Mutating a nanobody against a bacterial copper-binding protein

The target is a copper-binding protein from Pseudomonadota, or possibly one domain of it: MDMKPSTQASQAAKPVTAEIKKIDLQAGKVTLKHGPIENLGMPAMTMAFPVKDAGSLKSFKEGDPVNAVFGQASGTATVPELRRR

The starting binder is a nanobody of 119 residues, numbered sequentially rather than by an antibody scheme: DVQLVESGGGLVQAGGSLRLSCAASGFTSSDYNDYWGRQAPGKGREWVSGINSGGSDTYYADSVKGRFTISRDNAKNTLYLQMNNLKPEDTALYYCARFNLNNIKEMYWGQGTQVTVSS

Co-folded model of the target and the binder:
Amino acid sequence: MDMKPSTQASQAAKPVTAEIKKIDLQAGKVTLKHGPIENLGMPAMTMAFPVKDAGSLKSFKEGDPVNAVFGQASGTATVPELRRR
Amino acid sequence: DVQLVESGGGLVQAGGSLRLSCAASGFTSSDYNDYWGRQAPGKGREWVSGINSGGSDTYYADSVKGRFTISRDNAKNTLYLQMNNLKPEDTALYYCARFNLNNIKEMYWGQGTQVTVSS
Repeated sequence: MDMKPSTQASQAAKPVTAEIKKIDLQAGKVTLKHGPIENLGMPAMTMAFPVKDAGSLKSFKEGDPVNAVFGQASGTATVPELRRR
Repeated sequence: DVQLVESGGGLVQAGGSLRLSCAASGFTSSDYNDYWGRQAPGKGREWVSGINSGGSDTYYADSVKGRFTISRDNAKNTLYLQMNNLKPEDTALYYCARFNLNNIKEMYWGQGTQVTVSS
């Protein structure tokens, strides 16, 4: 896989399969065990990500299977958009 | 202008230890998540371990849990990987990477440092 930084973010971001490992409502963060994120060149990993709206996390729980969309949601490329599966 | 440089690789016998360092320079923000990845010859890249920008949360691939420890010294802008009980299957080019919490499309990586574990 090519590790070169790229403009892949100009492509429509594809949902990435993930499992919620931890929710921190106070910090507004979610820990995801996620598959590869191809539009970012990011390998499968487990990592905490900030979310734009911490309130959106109230409808999820640890262990939930989700699809995460990186690089498009909510007008920023810095946090995942989570969707139930 | 920004740069990540790995060091500390080498040849070690199975069961041995190495400590890798990743020096970061030219970055104007501390809001990065960091990780170590590795690539064995003829194989794809494999994520090894990650750490959040604050240094309080650490993550490990199952294959290295209990043997490797990631840490970060923000005052020195340096990421570390302590590798204990090394096995021949840990042989790989190890590289650090970081991505910006405010723009995760911006990812940076170093050239890597070779770790070779002999039996």

The site centers on the target strand from M45 to P50 and the loop before it, which carries L40, M42 and P43. Around this largely nonpolar surface lie the target's K22, K29 and T31 on strands, and F70 and A77 to V79 in loops. The nanobody meets it with its three binding loops, CDR1 to CDR3, and part of its framework. All structures and outcomes here are computed rather than measured, and real binding may differ. Each variant is made from, and compared with, the best design so far, called the incumbent.

The first mutation is Y35F in CDR1, where the tyrosine rests against target P43 and M45. The binder with Y35F is predicted to bind far less avidly than the incumbent. It has no reliable placement on the target, so its contacts cannot explain why losing one hydroxyl costs so much in this background.

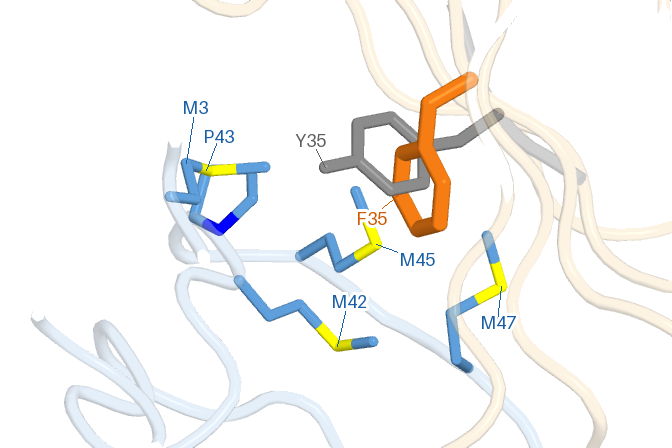
Y35F is shown near target P43, M45 and M47, with the old side chain gray, the new one orange and target residues blue. These views use one predicted model apiece and draw its polar contacts as dashes; some don't hold up in repeat predictions, and the text doesn't count them.

I104L/K105S changes two neighbors in CDR3. Binder I104 packs against target L40 and T78, while K105 only grazes that leucine. The variant is predicted to underperform the incumbent. Its binding position is uncertain, and the effect of reshaping one side chain cannot be separated here from that of shortening and neutralizing the other.

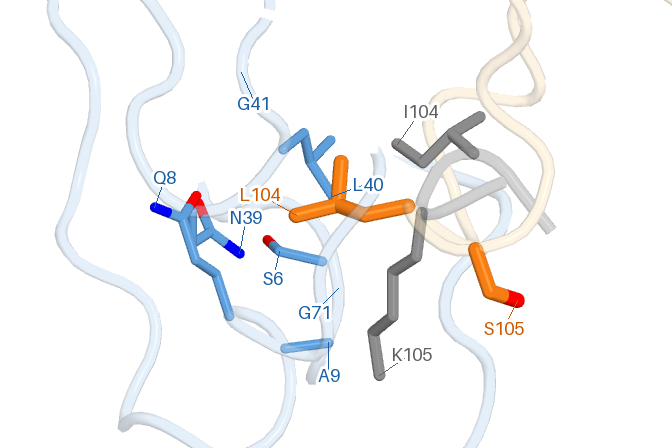
I104L/K105S is laid onto the earlier design's pose, near target N39, L40, G41 and G71.

I104T replaces only the isoleucine that meets target L40 and T78. The computed effect on binding is strongly unfavorable, and no dependable pose emerges. Threonine keeps the branch next to the backbone but is smaller and polar, which suggests that this spot needs hydrophobic bulk.

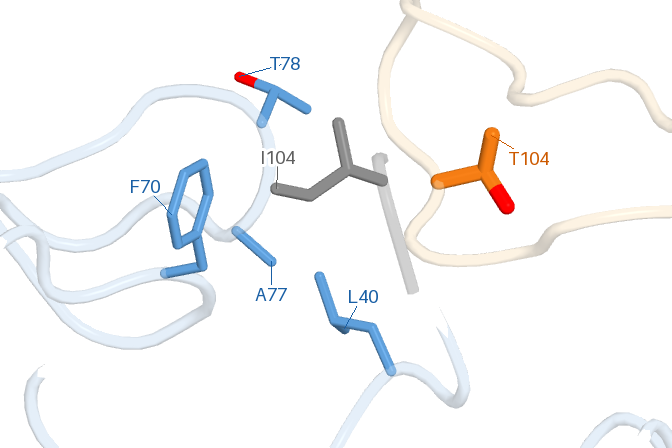
I104T is laid onto the earlier design's pose, among target L40, F70, A77 and T78.

L101I alters a CDR3 leucine that just brushes target T78. Predicted binding strength is lower than for the incumbent. The variant cannot be placed with confidence, and so light a contact explains little. Moving the branch closer to the backbone may disturb the shape of the loop.

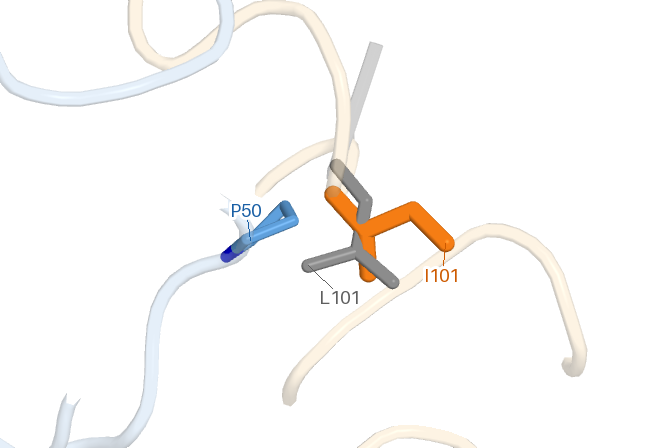
L101I is laid onto the earlier design's pose, beside target P50.

Y59I replaces a CDR2 ring that lies across target T31, T46 and M47. This binder is expected to bind far less avidly than the incumbent. There is no trustworthy pose to inspect, but a compact, branched side chain plausibly cannot cover the surface that a flat ring spans.

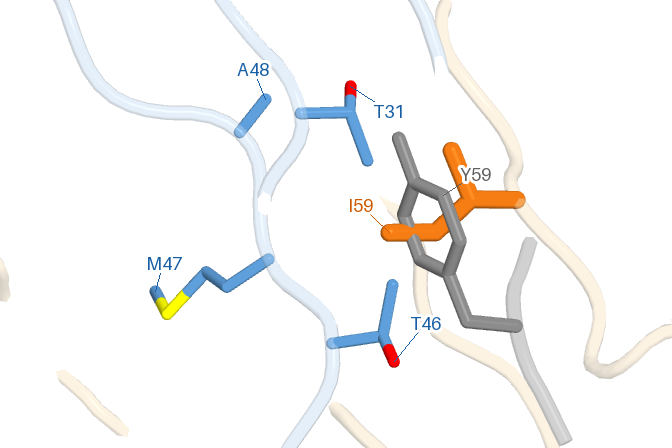
Y59I is shown with target T31, T46, M47 and A48.

F99V/N103V puts two valines into CDR3. Binder F99 sits against target M42, M47 and F49, whereas N103 scarcely reaches target A77. In the prediction, the variant underperforms the incumbent by a wide margin and finds no well-defined pose. Losing an aromatic ring from a hydrophobic cluster is the likelier cause, although neither mutation is tested alone.

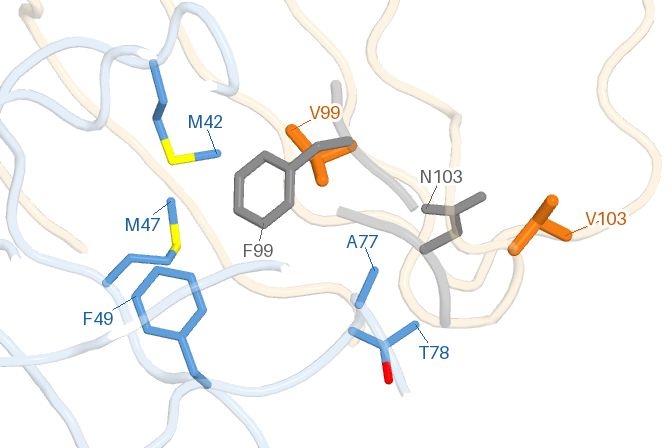
F99V/N103V is laid onto the earlier design's pose, with target M42, M47, F49, A77 and T78.

K105S now comes by itself, removing the CDR3 lysine that grazes target L40. The predicted effect on binding is unfavorable, with no reliable placement. The faint original contact does not account for this, but the result shows that I104L need not be responsible for the earlier pair's decline. The starting design is still the incumbent.

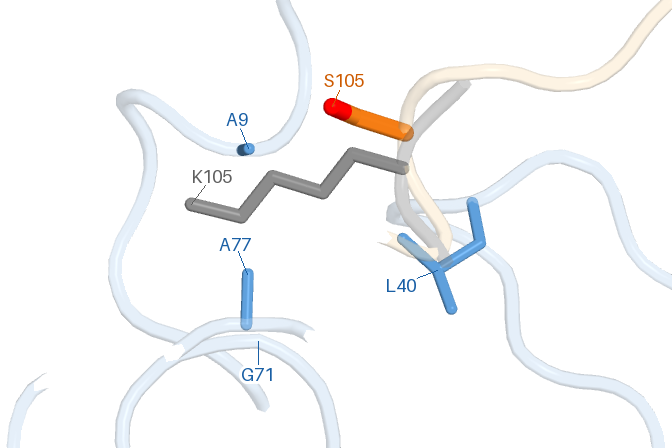
K105S is laid onto the earlier design's pose, near target A9, L40, G71 and A77.

Y35F/S53D combines the mutation facing target P43 and M45 with one at a CDR2 serine that has no consistent target contact. Modelled binding strength is higher than for the incumbent, and both mutations are carried forward. The pose shifts, with binder F35 still on P43 and M45 and binder D53 still lacking a steady partner. Since Y35F alone fares so poorly, S53D makes the difference in this pairing, though no direct contact explains how. A mutation's effect can depend heavily on the rest of the sequence.

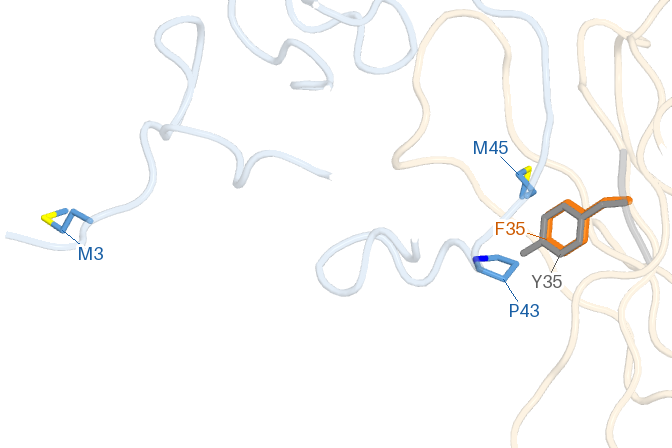
The Y35F mutation of Y35F/S53D is shown with target M3, P43 and M45.

M107F changes a CDR3 methionine that leans on target M42 in the new incumbent. The binder with M107F is expected to bind about as avidly as the incumbent. The ring keeps M42 and also reaches target G41, so the position seems to accept either hydrophobic side chain, and added contact need not mean improvement. The binder retains M107.

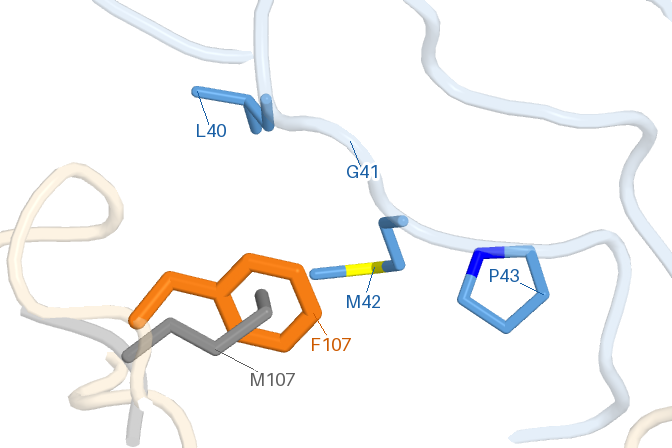
M107F is shown beside target L40, G41, M42 and P43.

Y59F removes the hydroxyl from the CDR2 tyrosine, which now touches target T46 and M47. The variant is predicted to outperform the incumbent and takes its place. Binder F59 packs against target T31, T46, M47 and A48. Elsewhere, binder N33 gains a hydrogen bond to the backbone of A48, while binder D57 packs against A48 and forms a salt bridge with target K29. Taken with Y59I, this suggests that the ring is what matters, and that it settles more closely without its hydroxyl.

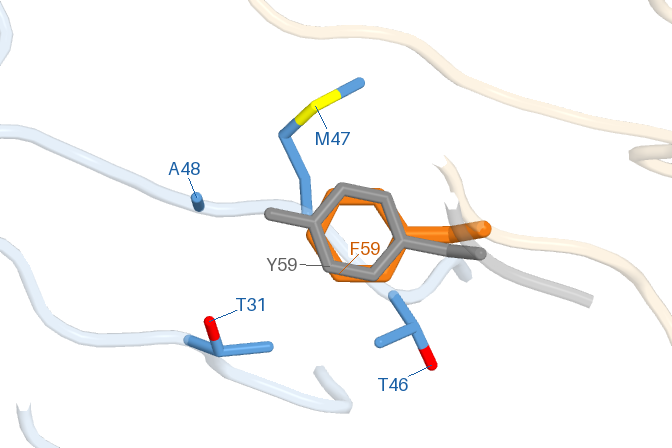
Y59F is shown with target T31, T46, M47 and A48.

K105S is tried again on this incumbent, where the lysine lies against target L40. The computed verdict is strongly unfavorable. The serine holds no steady contact, and binder D57 loses its hold on target K29 and A48. The long hydrocarbon stem of lysine can pack like a nonpolar side chain, and in this background it may help steady the whole pose.

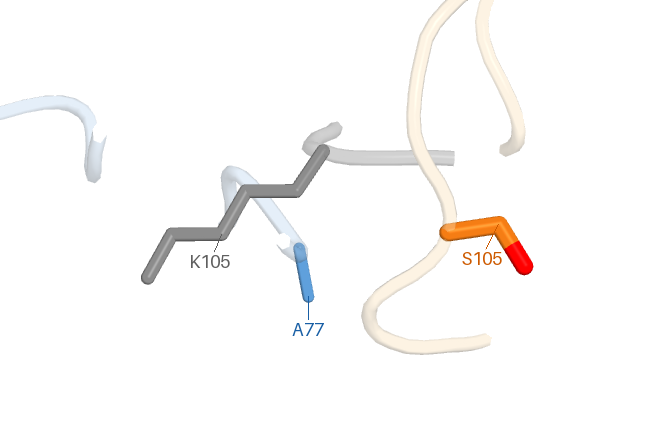
K105S is shown near target A77, with the old binder laid onto the new pose.

L101P changes the CDR3 leucine, which now skims target P50, A77, T78 and V79. Predicted binding strength is higher than for the incumbent, so L101P is kept. Binder P101 packs against target P50, and binder N102 gains a backbone-to-backbone hydrogen bond with target T78. The salt bridge to target K29 passes from binder D57 to D53, and binder D57 and F59 both let go of target A48. Proline restricts the backbone and may hold CDR3 in a suitable shape, as isoleucine apparently does not.

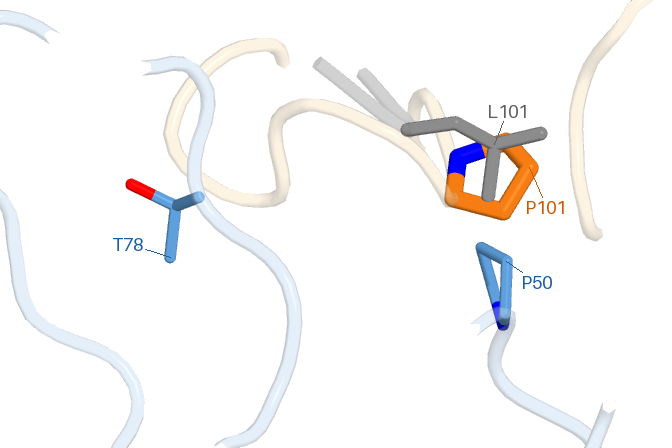
L101P is shown with target P50 and T78.

D57R reverses the charge of a CDR2 aspartate that now forms a salt bridge with target K22. This binder is predicted to bind much less avidly than the incumbent. The arginine finds no lasting partner, and the nanobody adopts a different pose. A positive side chain near target K22 and K29 probably replaces attraction with repulsion.

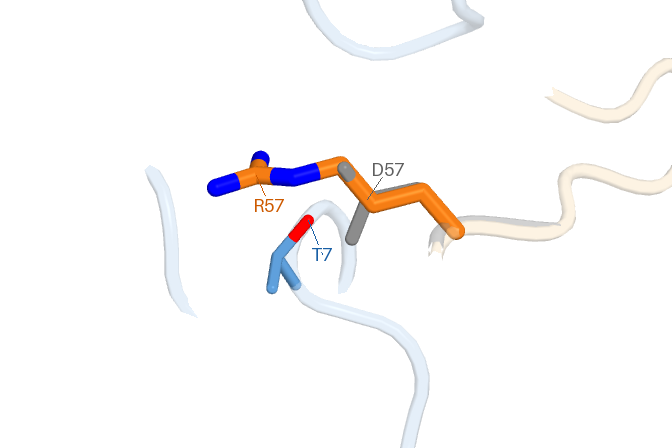
D57R is shown near target T7, with the old binder laid onto the new pose.

D34E/F59V lengthens a CDR1 aspartate that lightly touches target M47 and replaces the CDR2 ring covering target T31, T46 and M47. The variant is modelled to fall far short of the incumbent. Binder E34 still only brushes M47, while V59 keeps just T46. That loss of coverage echoes Y59I and points to the missing ring, but D34E may contribute.

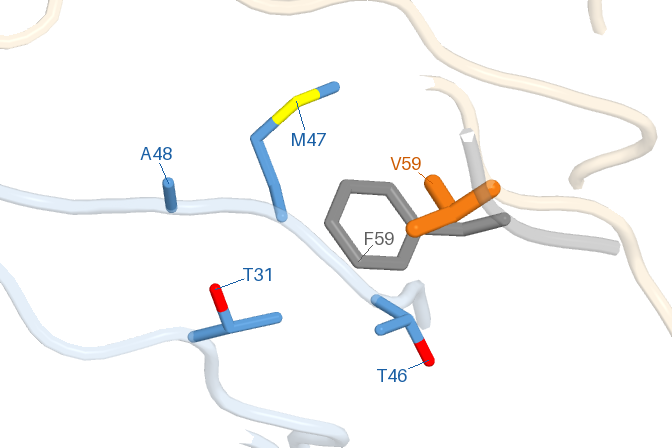
The F59V mutation of D34E/F59V is shown with target T31, T46, M47 and A48.

N33H changes the CDR1 asparagine that packs against target M47 and hydrogen bonds to the backbone of target A48. The predicted effect on binding is strongly unfavorable. Histidine preserves both interactions, so the local contacts do not explain the result. Binder D53 does lose its salt bridge with target K29, perhaps because the larger side chain nudges the neighboring loop.

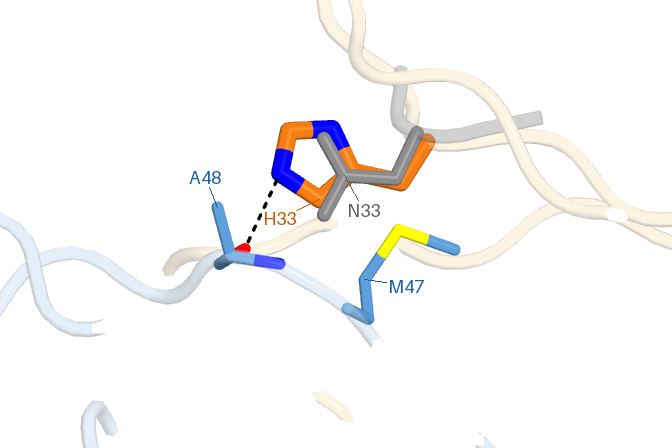
N33H is shown with target M47 and A48.

N102T/K105S alters the CDR3 asparagine whose backbone bonds to target T78, along with the lysine resting on target L40. Computed binding strength is about level with the incumbent, which stays. Binder T102 keeps the backbone bond and adds packing against target V79, while S105 only grazes target L40 and Q72. Because K105S alone is costly in earlier backgrounds, the threonine may be compensating, or the loop containing P101 may depend less on lysine.

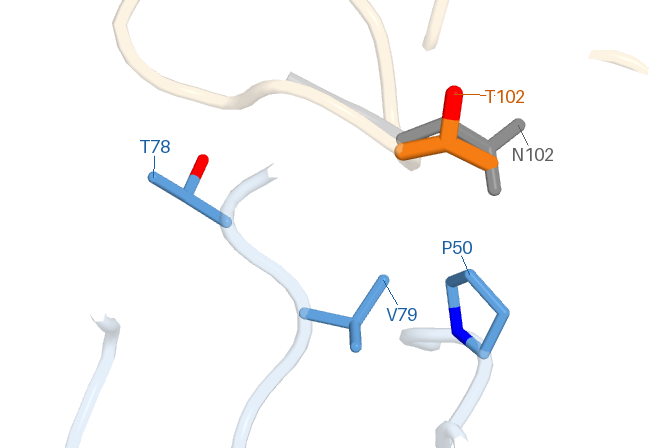
The N102T mutation of N102T/K105S is shown with target P50, T78 and V79.

N103F/I104F places two rings in CDR3. Binder N103 makes only glancing contact with target T78, whereas I104 nestles among target L40, F49, F70 and T78. The variant is predicted to underperform the incumbent. Binder F103 hardly reaches target A77, and F104 keeps L40, F49 and F70 but trades T78 for A77. Binder F59 regains target A48, while K105 loses its packing against target L40. The pocket may fit isoleucine better than a bulkier ring, though either mutation could be responsible.

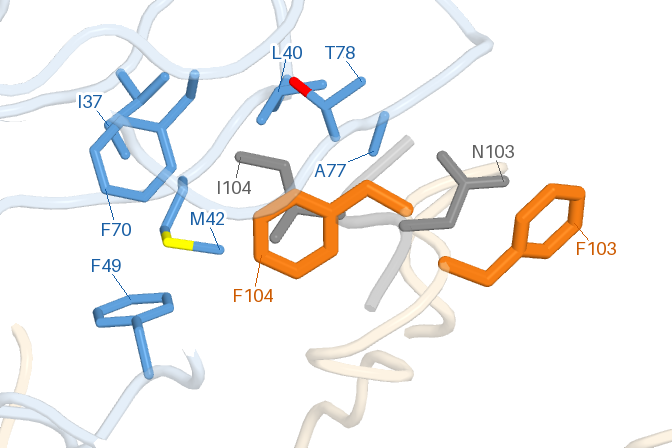
N103F/I104F is shown with target L40, F49, F70, A77 and T78.

The best design overall carries Y35F/S53D/Y59F/L101P. It is predicted to bind far better than the start, with moderate confidence in its modelled interface. Its sequence is: DVQLVESGGGLVQAGGSLRLSCAASGFTSSDYNDFWGRQAPGKGREWVSGINDGGSDTFYADSVKGRFTISRDNAKNTLYLQMNNLKPEDTALYYCARFNPNNIKEMYWGQGTQVTVSS

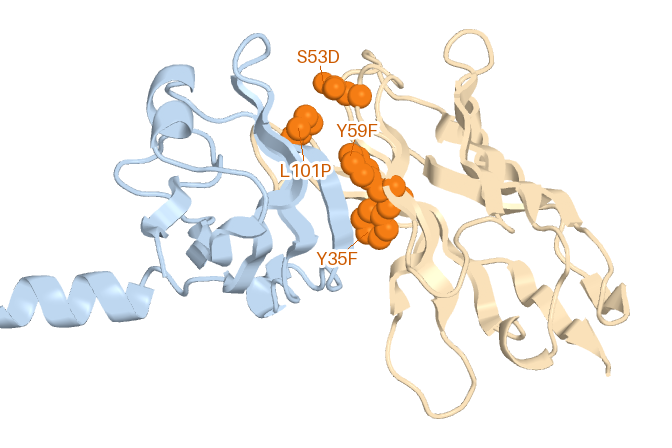
The whole final complex is shown with the target pale blue, the binder pale orange and the side chains of Y35F/S53D/Y59F/L101P as orange spheres.

For this target, the predictions favor a binder that covers the methionine-rich surface with aromatic rings. Binder F35 and framework W47 lie over target P43 and M45, binder F59 over target T31, T46 and M47, and binder F99 against target M42, M47 and F49. Phenylalanine is the best residue tried at 59, while at 35 it is favored only together with S53D. In CDR3, the predictions favor isoleucine at 104 for the pocket around target L40, F49 and F70, and proline at 101 against target P50, beside a backbone hydrogen bond from binder position 102 to target T78. Position 107 accepts methionine or phenylalanine.

Around that core, the predictions favor aspartates at binder positions 53 and 57, facing target K29 and K22, and asparagine at 33 to meet the backbone of target A48. Lysine is the safer choice at 105, where serine is tolerated only in the variant that also has P101 and T102. They argue against arginine at 57, histidine at 33, isoleucine at 101, a small polar residue at 104, and small branched side chains in place of the ring at 59 or, less certainly, at 99.